# Building a helical binder around a target leucine

A leucine on one of the target's helices stands out at this site, ringed by phenylalanine, leucine and methionine side chains of the starting 80-residue minibinder. The target is a putative HTH-type transcriptional regulator from unclassified Candidatus Omnitrophota.

Target: MSKPSIDPRILERAAKTLKALAHPDRLRIVEELRSRERAVGELTEKLGLAQAIVSKHLAQLKRAGVLESRTDANFRYYSLANPRGMEILNCIKKSCPGGK

Starting binder: DNEKKFKRAFKAAFRKALKEADKYDSLGDLMKAVLNDKDFRKTVKKIAKEEGLSPEEVEDALEEMVKNAGFYAEMFLAAQ

The two are predicted to dock like this:
Amino acid sequence: MSKPSIDPRILERAAKTLKALAHPDRLRIVEELRSRERAVGELTEKLGLAQAIVSKHLAQLKRAGVLESRTDANFRYYSLANPRGMEILNCIKKSCPGGK
Amino acid sequence: DNEKKFKRAFKAAFRKALKEADKYDSLGDLMKAVLNDKDFRKTVKKIAKEEGLSPEEVEDALEEMVKNAGFYAEMFLAAQ
């Protein structure tokens, strides 16, 4: 009954997330966002890339679940999505009751 | 197509690492095993070439993820 296993949907999601991060510019974006959320213009300036290129990377990272965004006064801010890794490891080691 | 190849290689590496899942105290250790899998690395570098990326730069990104495996494991496996 209680065997270590992982929901296949989590593995598919993790694979998409990892592929999105196995790109030098996208990994740099994540590293810049570890400290706080940033607007697209800040990221563009820090990476030294055209805004259109940075925006495409941000959309790819958001689609992969790495980032989330919010709009404030016509500016769009990006931040890292919330991690919940300890719960996933518990599901691997034990049955996962589905939390709340 | 490259998403399917990547997914297949990741799943294979993950299943290999899961054989030792009870030995890991953190997602970071599990993720290090996945990221260091030789077959997975070969596939990622091949995909990088096909997408016009430097395989060396992509491998450097993987190494950075290994160095910070706890952070990236939570990002990879906690996203729902």

That leucine is target L18. Every structure and outcome here comes from computation, and no affinity is measured. Substitutions are always in the binder, and each mutant is compared with its parent, the best design so far.

## From target K19 to L27

Q: What's the predicted binding outcome of F6->Y + Y24->Q + E57->D?

A: An improvement, so this mutant becomes the parent. Binder Y6 lies against target L18 and K19 as phenylalanine does, D57 keeps glutamate's contact with target P24, and position 24 still has no lasting partner. These unchanged contacts leave the gain unexplained.

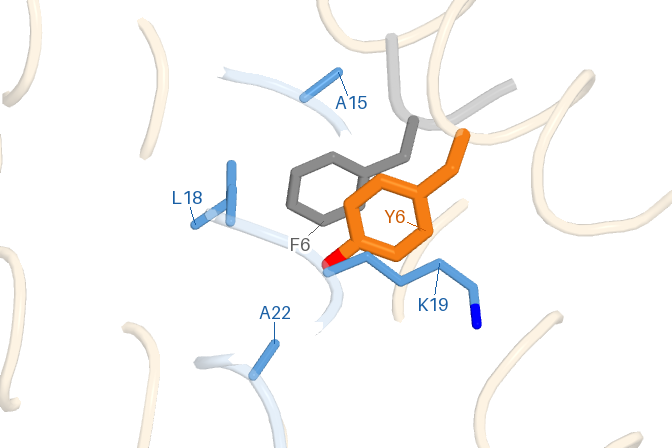
F6->Y beside target A15, L18, K19 and A22, with the old side chain gray, the new one orange and target residues blue. These views use one predicted model apiece and draw its polar contacts as dashes; the description keeps to bonds found in a majority of the models.

Q: What's L30->I + A61->S likely to do to binding?

A: Likely enhance it, and both are carried forward. Binder I30 just reaches target L89, where leucine has no steady contact. Position 61 trades target L27 for A22. Neither small adjustment can be credited alone.

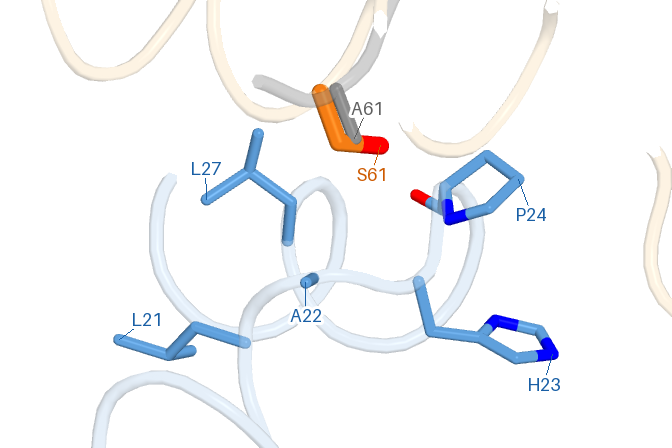
A61->S near target A22, H23 and L27.

Q: In predicted binding, is M65->R + A79->L an improvement or a regression?

A: A large regression, and the parent stays. The mutant cannot be placed reliably on the target. In the parent, binder M65 nestles among target L21, A22 and L27, while A79 only skims target R13, R84 and I88. Forcing a charge into methionine's nonpolar surroundings is the likelier problem.

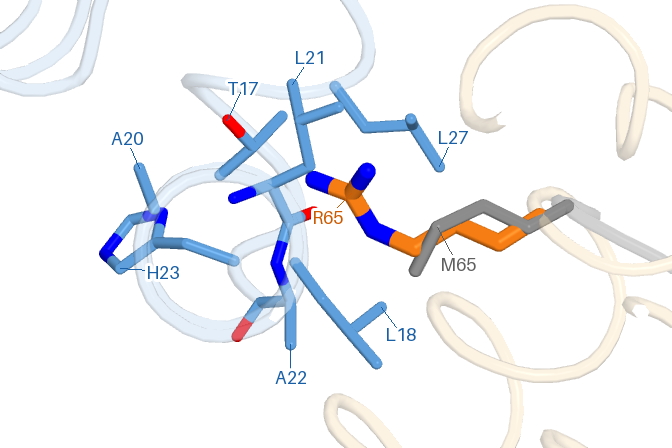
M65->R, laid onto the parent's pose, near target L21, A22 and L27.

Q: Does L53->F + Q80->K give the target a stronger predicted partner?

A: No, a much weaker one, which is set aside. Binder F53 keeps leucine's contact with target H23. Q80 brushes target R13, N82, P83 and R84, but K80 brushes only R84, and binder A78 loses that arginine. Repulsion between lysine and arginine may contribute, as may the added bulk at 53.

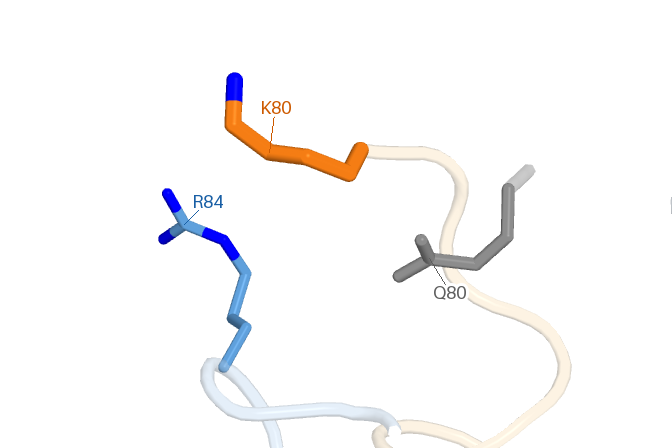
Q80->K beside target R84, with the old binder laid onto the new pose.

## Target L21 and the rim at K19

Q: Assume Y72->I + M75->T is introduced. Is binding predicted to drop?

A: Yes, sharply, so the parent stands. Binder Y72 spans target L21 and L27, whereas isoleucine reaches only L21. T75 gives up methionine's contact with target T17 and merely grazes N82 and M86. The binder shifts, and Y6 leaves target L18. The shorter, branched side chains probably fill this surface poorly.

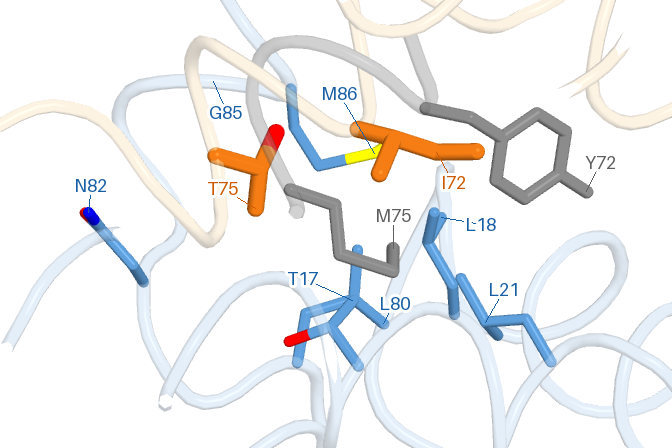
Y72->I and M75->T near target T17, L21, N82 and M86.

Q: Does N2->E + Y6->W + M65->E weaken modelled binding?

A: Yes, greatly, and it is discarded. No dependable bound arrangement emerges. The parent's N2 is marginal, its Y6 covers target L18 and K19, and its M65 meets target L21, A22 and L27. Both charges at 65 now accompany steep losses, suggesting a need for a nonpolar residue, though neither is tested alone.

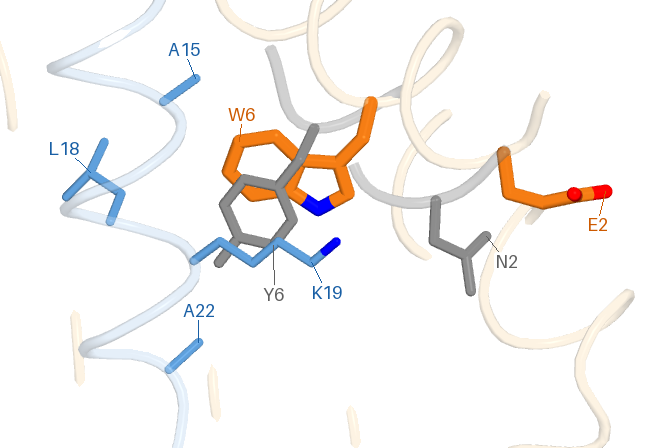
Y6->W and N2->E near target A15, L18 and K19.

Q: What's the computed binding outcome of Y6->F + E51->D + S61->A?

A: A large reduction, leaving the parent in place. Binder F6 keeps target L18 and K19 and adds A15, while A61 keeps target A22. The clearest change is at 51, where the shorter aspartate loses glutamate's salt bridge to target K19. That is a plausible cause, but the two reversions may also matter.

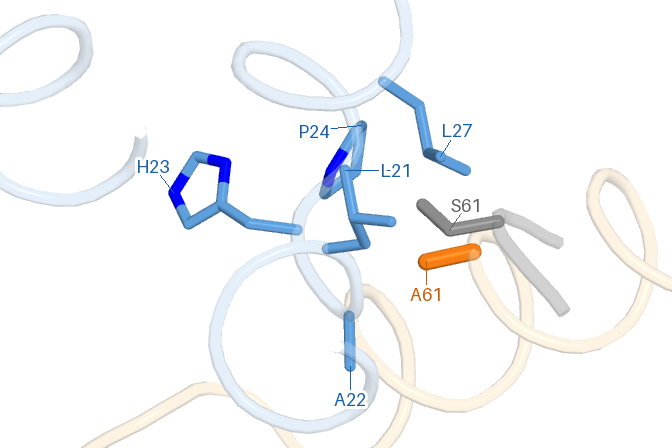
S61->A near target A22, H23 and L27.

## The patch at target V30, R34 and L80

Q: What's I30->L + F71->E + M75->A expected to do to binding?

A: Diminish it severely, so it is not kept. Its placement is too uncertain to read contacts. The parent's F71 rests against target V30, R34 and L80, its M75 meets target T17, and its I30 skims target L89. Removing both a ring and a long nonpolar chain probably strips away too much packing.

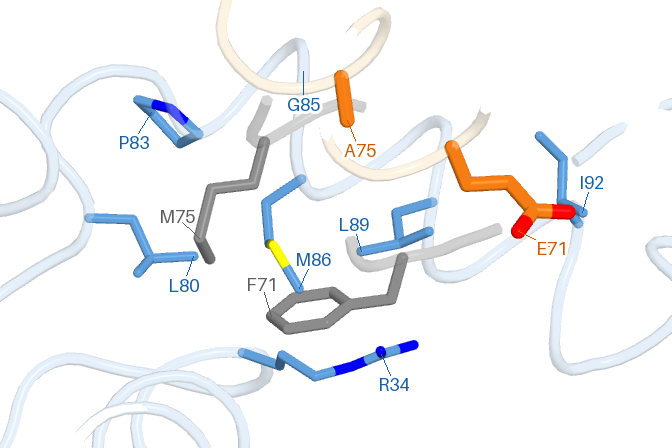
F71->E and M75->A near target R34, L80 and M86.

Q: Is L27->P + F71->E a predicted improvement or regression?

A: A steep regression, with no trustworthy complex, and the parent remains. Binder L27 normally contacts target G85 and L89, and proline could disturb its helix. Glutamate at 71 might pair with target R34, but it cannot cover target V30 and L80 as a ring does.

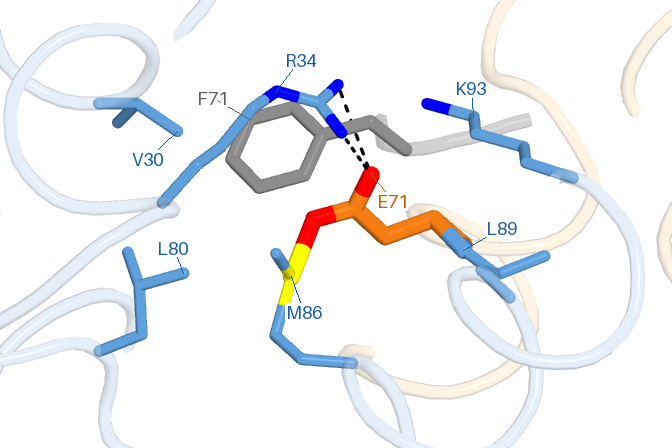
F71->E near target V30, R34 and L80.

## The nonpolar face from target I6 to L21

Q: Is S61->A + F76->L + L77->F expected to make a stronger partner?

A: Yes, a stronger one, and it becomes the parent. Binder L77 only grazes the target, whereas F77 settles against target I10, L11, A14 and I88. The smaller L76 keeps target T17 and L18 but releases A14 and L21, and binder M75 picks up L21. A61 meets target A22, H23 and L27. Moving the ring along one position plausibly fills this face better, although the substitutions are not separated.

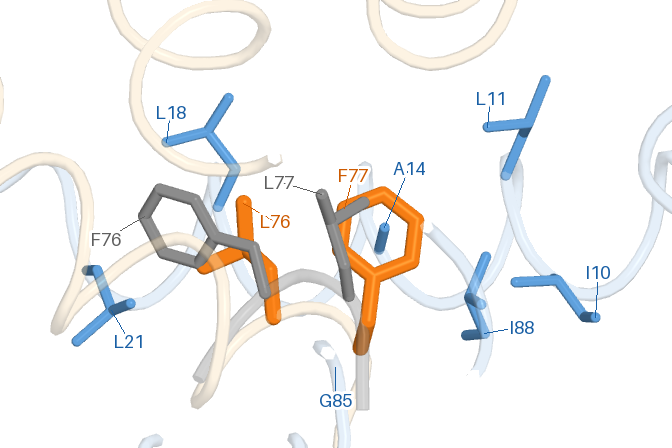
F76->L and L77->F near target I10, L11, A14, L18 and I88.

Q: Suppose E3->R + F14->W + I47->F is introduced. Is binding predicted to drop?

A: Yes, it drops, and the parent is retained. Arginine at 3 replaces a salt bridge to target K19 with a glancing approach between like charges. Binder W14 keeps target I6 and L11 but loses I92, and position 47 loses its faint contact with target K19. Each could cost something.

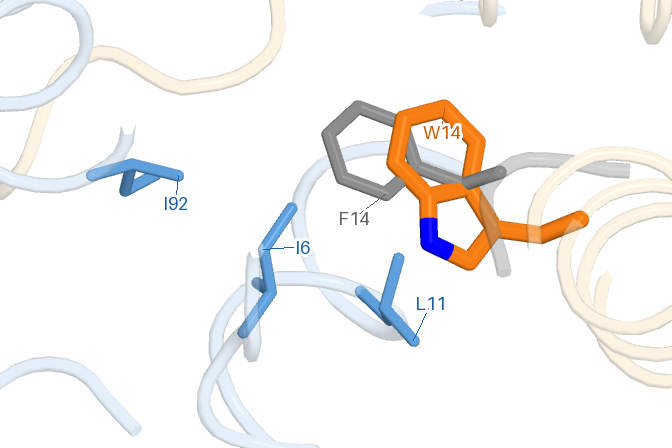
F14->W beside target I6, L11 and I92.

Q: Does D25->R + L62->M + L76->Y weaken computed binding?

A: No, it looks unaffected, so the parent stays. Binder R25 newly skims target K93, and M62 skims target A22 as leucine does. Y76 adds target A14 and L21 to T17 and L18. The broader contact brings no evident gain, suggesting that 76 accepts either leucine or a ring.

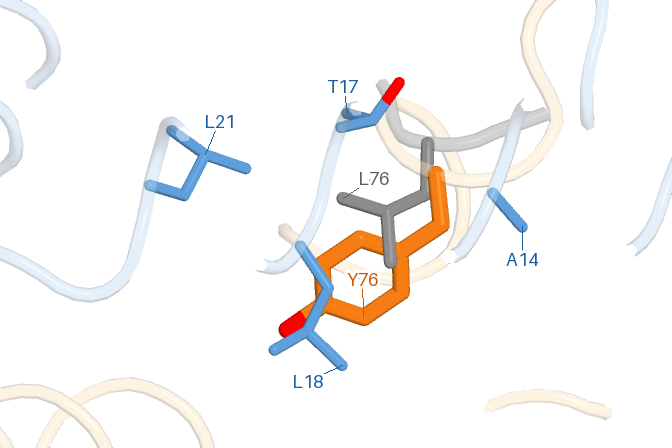
L76->Y beside target A14, T17, L18 and L21.

## Around target A22 and H23

Q: What's the modelled binding outcome of E51->Y + A61->D + L62->V?

A: A large reduction, and the mutant is dropped. No reliable binding geometry is found. Tyrosine cannot form binder E51's salt bridge to target K19, and aspartate brings charge to A61's close fit with target A22, H23 and L27. Either may be responsible, while binder L62 has little direct contact to lose.

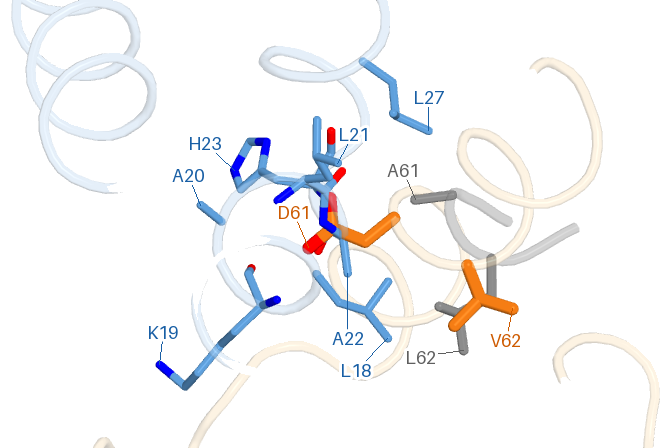
A61->D and L62->V, laid onto the parent's pose, near target A22, H23 and L27.

Q: What's K7->R + L53->I likely to do to binding?

A: Likely nothing, and the parent is unchanged. Binder R7 lies along target E12 and A15 as lysine does, and I53 keeps target H23. Both substitutions preserve charge and approximate size.

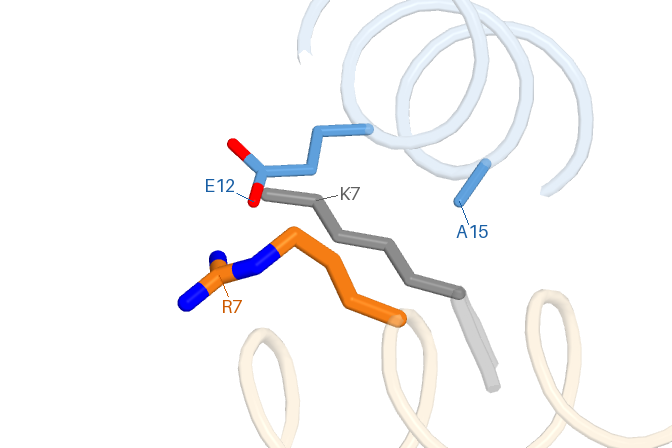
K7->R beside target E12 and A15.

## The binder's first helix

Q: Does K7->H + F10->W + D57->W improve predicted binding or set it back?

A: It sets it far back and is not adopted. The mutant finds no convincing position. The parent's F10 fits against target L11, A14, A15 and L18, where tryptophan may be too bulky. Histidine also removes most of the positive charge near target E12, and W57 adds bulk by target P24.

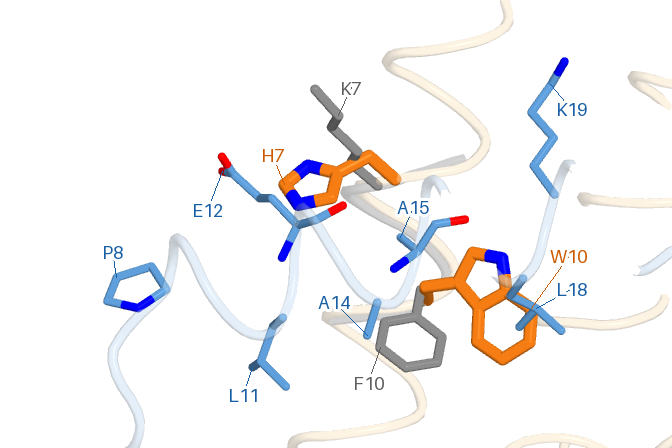
F10->W and K7->H, laid onto the parent's pose, near target L11, E12, A15 and L18.

Q: Does F10->A + D22->L + K23->I yield a stronger computed partner?

A: No, a far weaker one, so the parent holds. Alanine at 10 keeps none of the ring's contacts. The binder shifts, Y6 loses target L18, and E3 loses its salt bridge to target K19. Binder positions 22 and 23 have little or no target contact before or after, making the missing ring the likeliest cause.

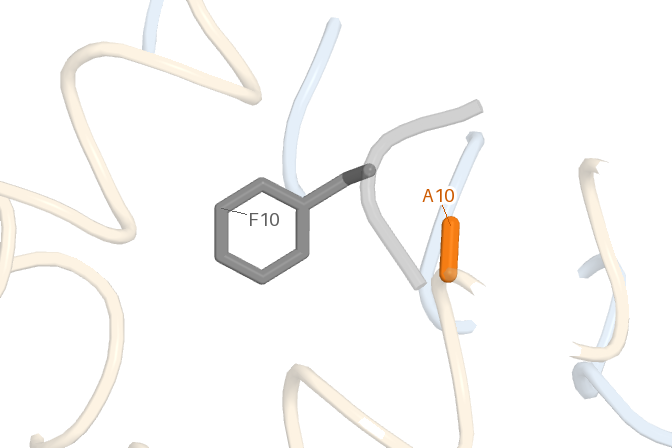
F10->A, with the old binder laid onto the new pose and no target residue close enough to draw.

## What the target asks of a binder

The best design overall is the S61->A + F76->L + L77->F mutant, which has a confidently modelled interface and is predicted to bind far better than the start. It carries F6->Y + Y24->Q + L30->I + E57->D + F76->L + L77->F, with 61 back at alanine.

Final binder: DNEKKYKRAFKAAFRKALKEADKQDSLGDIMKAVLNDKDFRKTVKKIAKEEGLSPEDVEDALEEMVKNAGFYAEMLFAAQ

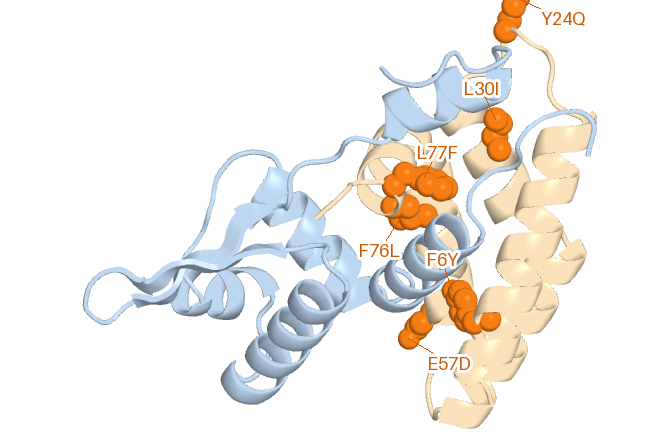
The final complex, target pale blue and binder pale orange, with side chains that differ from the start as orange spheres.

The predictions favor broad nonpolar coverage of the target's face from I10 to L21, with phenylalanine at binder 10 and 77, tyrosine at 6, and leucine or a ring at 76. Binder M65 and Y72 cover target L21 and L27, while F71 and M75 cover target V30 and L80. Binder 61 suits a small, uncharged residue, and 53 a medium aliphatic one. At the rim, glutamates at binder 3 and 51 pair with target K19, and lysine or arginine at 7 lies beside target E12.

Because substitutions come in groups, the cautions are inferences. The predictions argue against charge at binder 61, 65 or 71, a much larger or smaller side chain at 10, shortening 72 and 75 together, and giving up the salt bridges to target K19.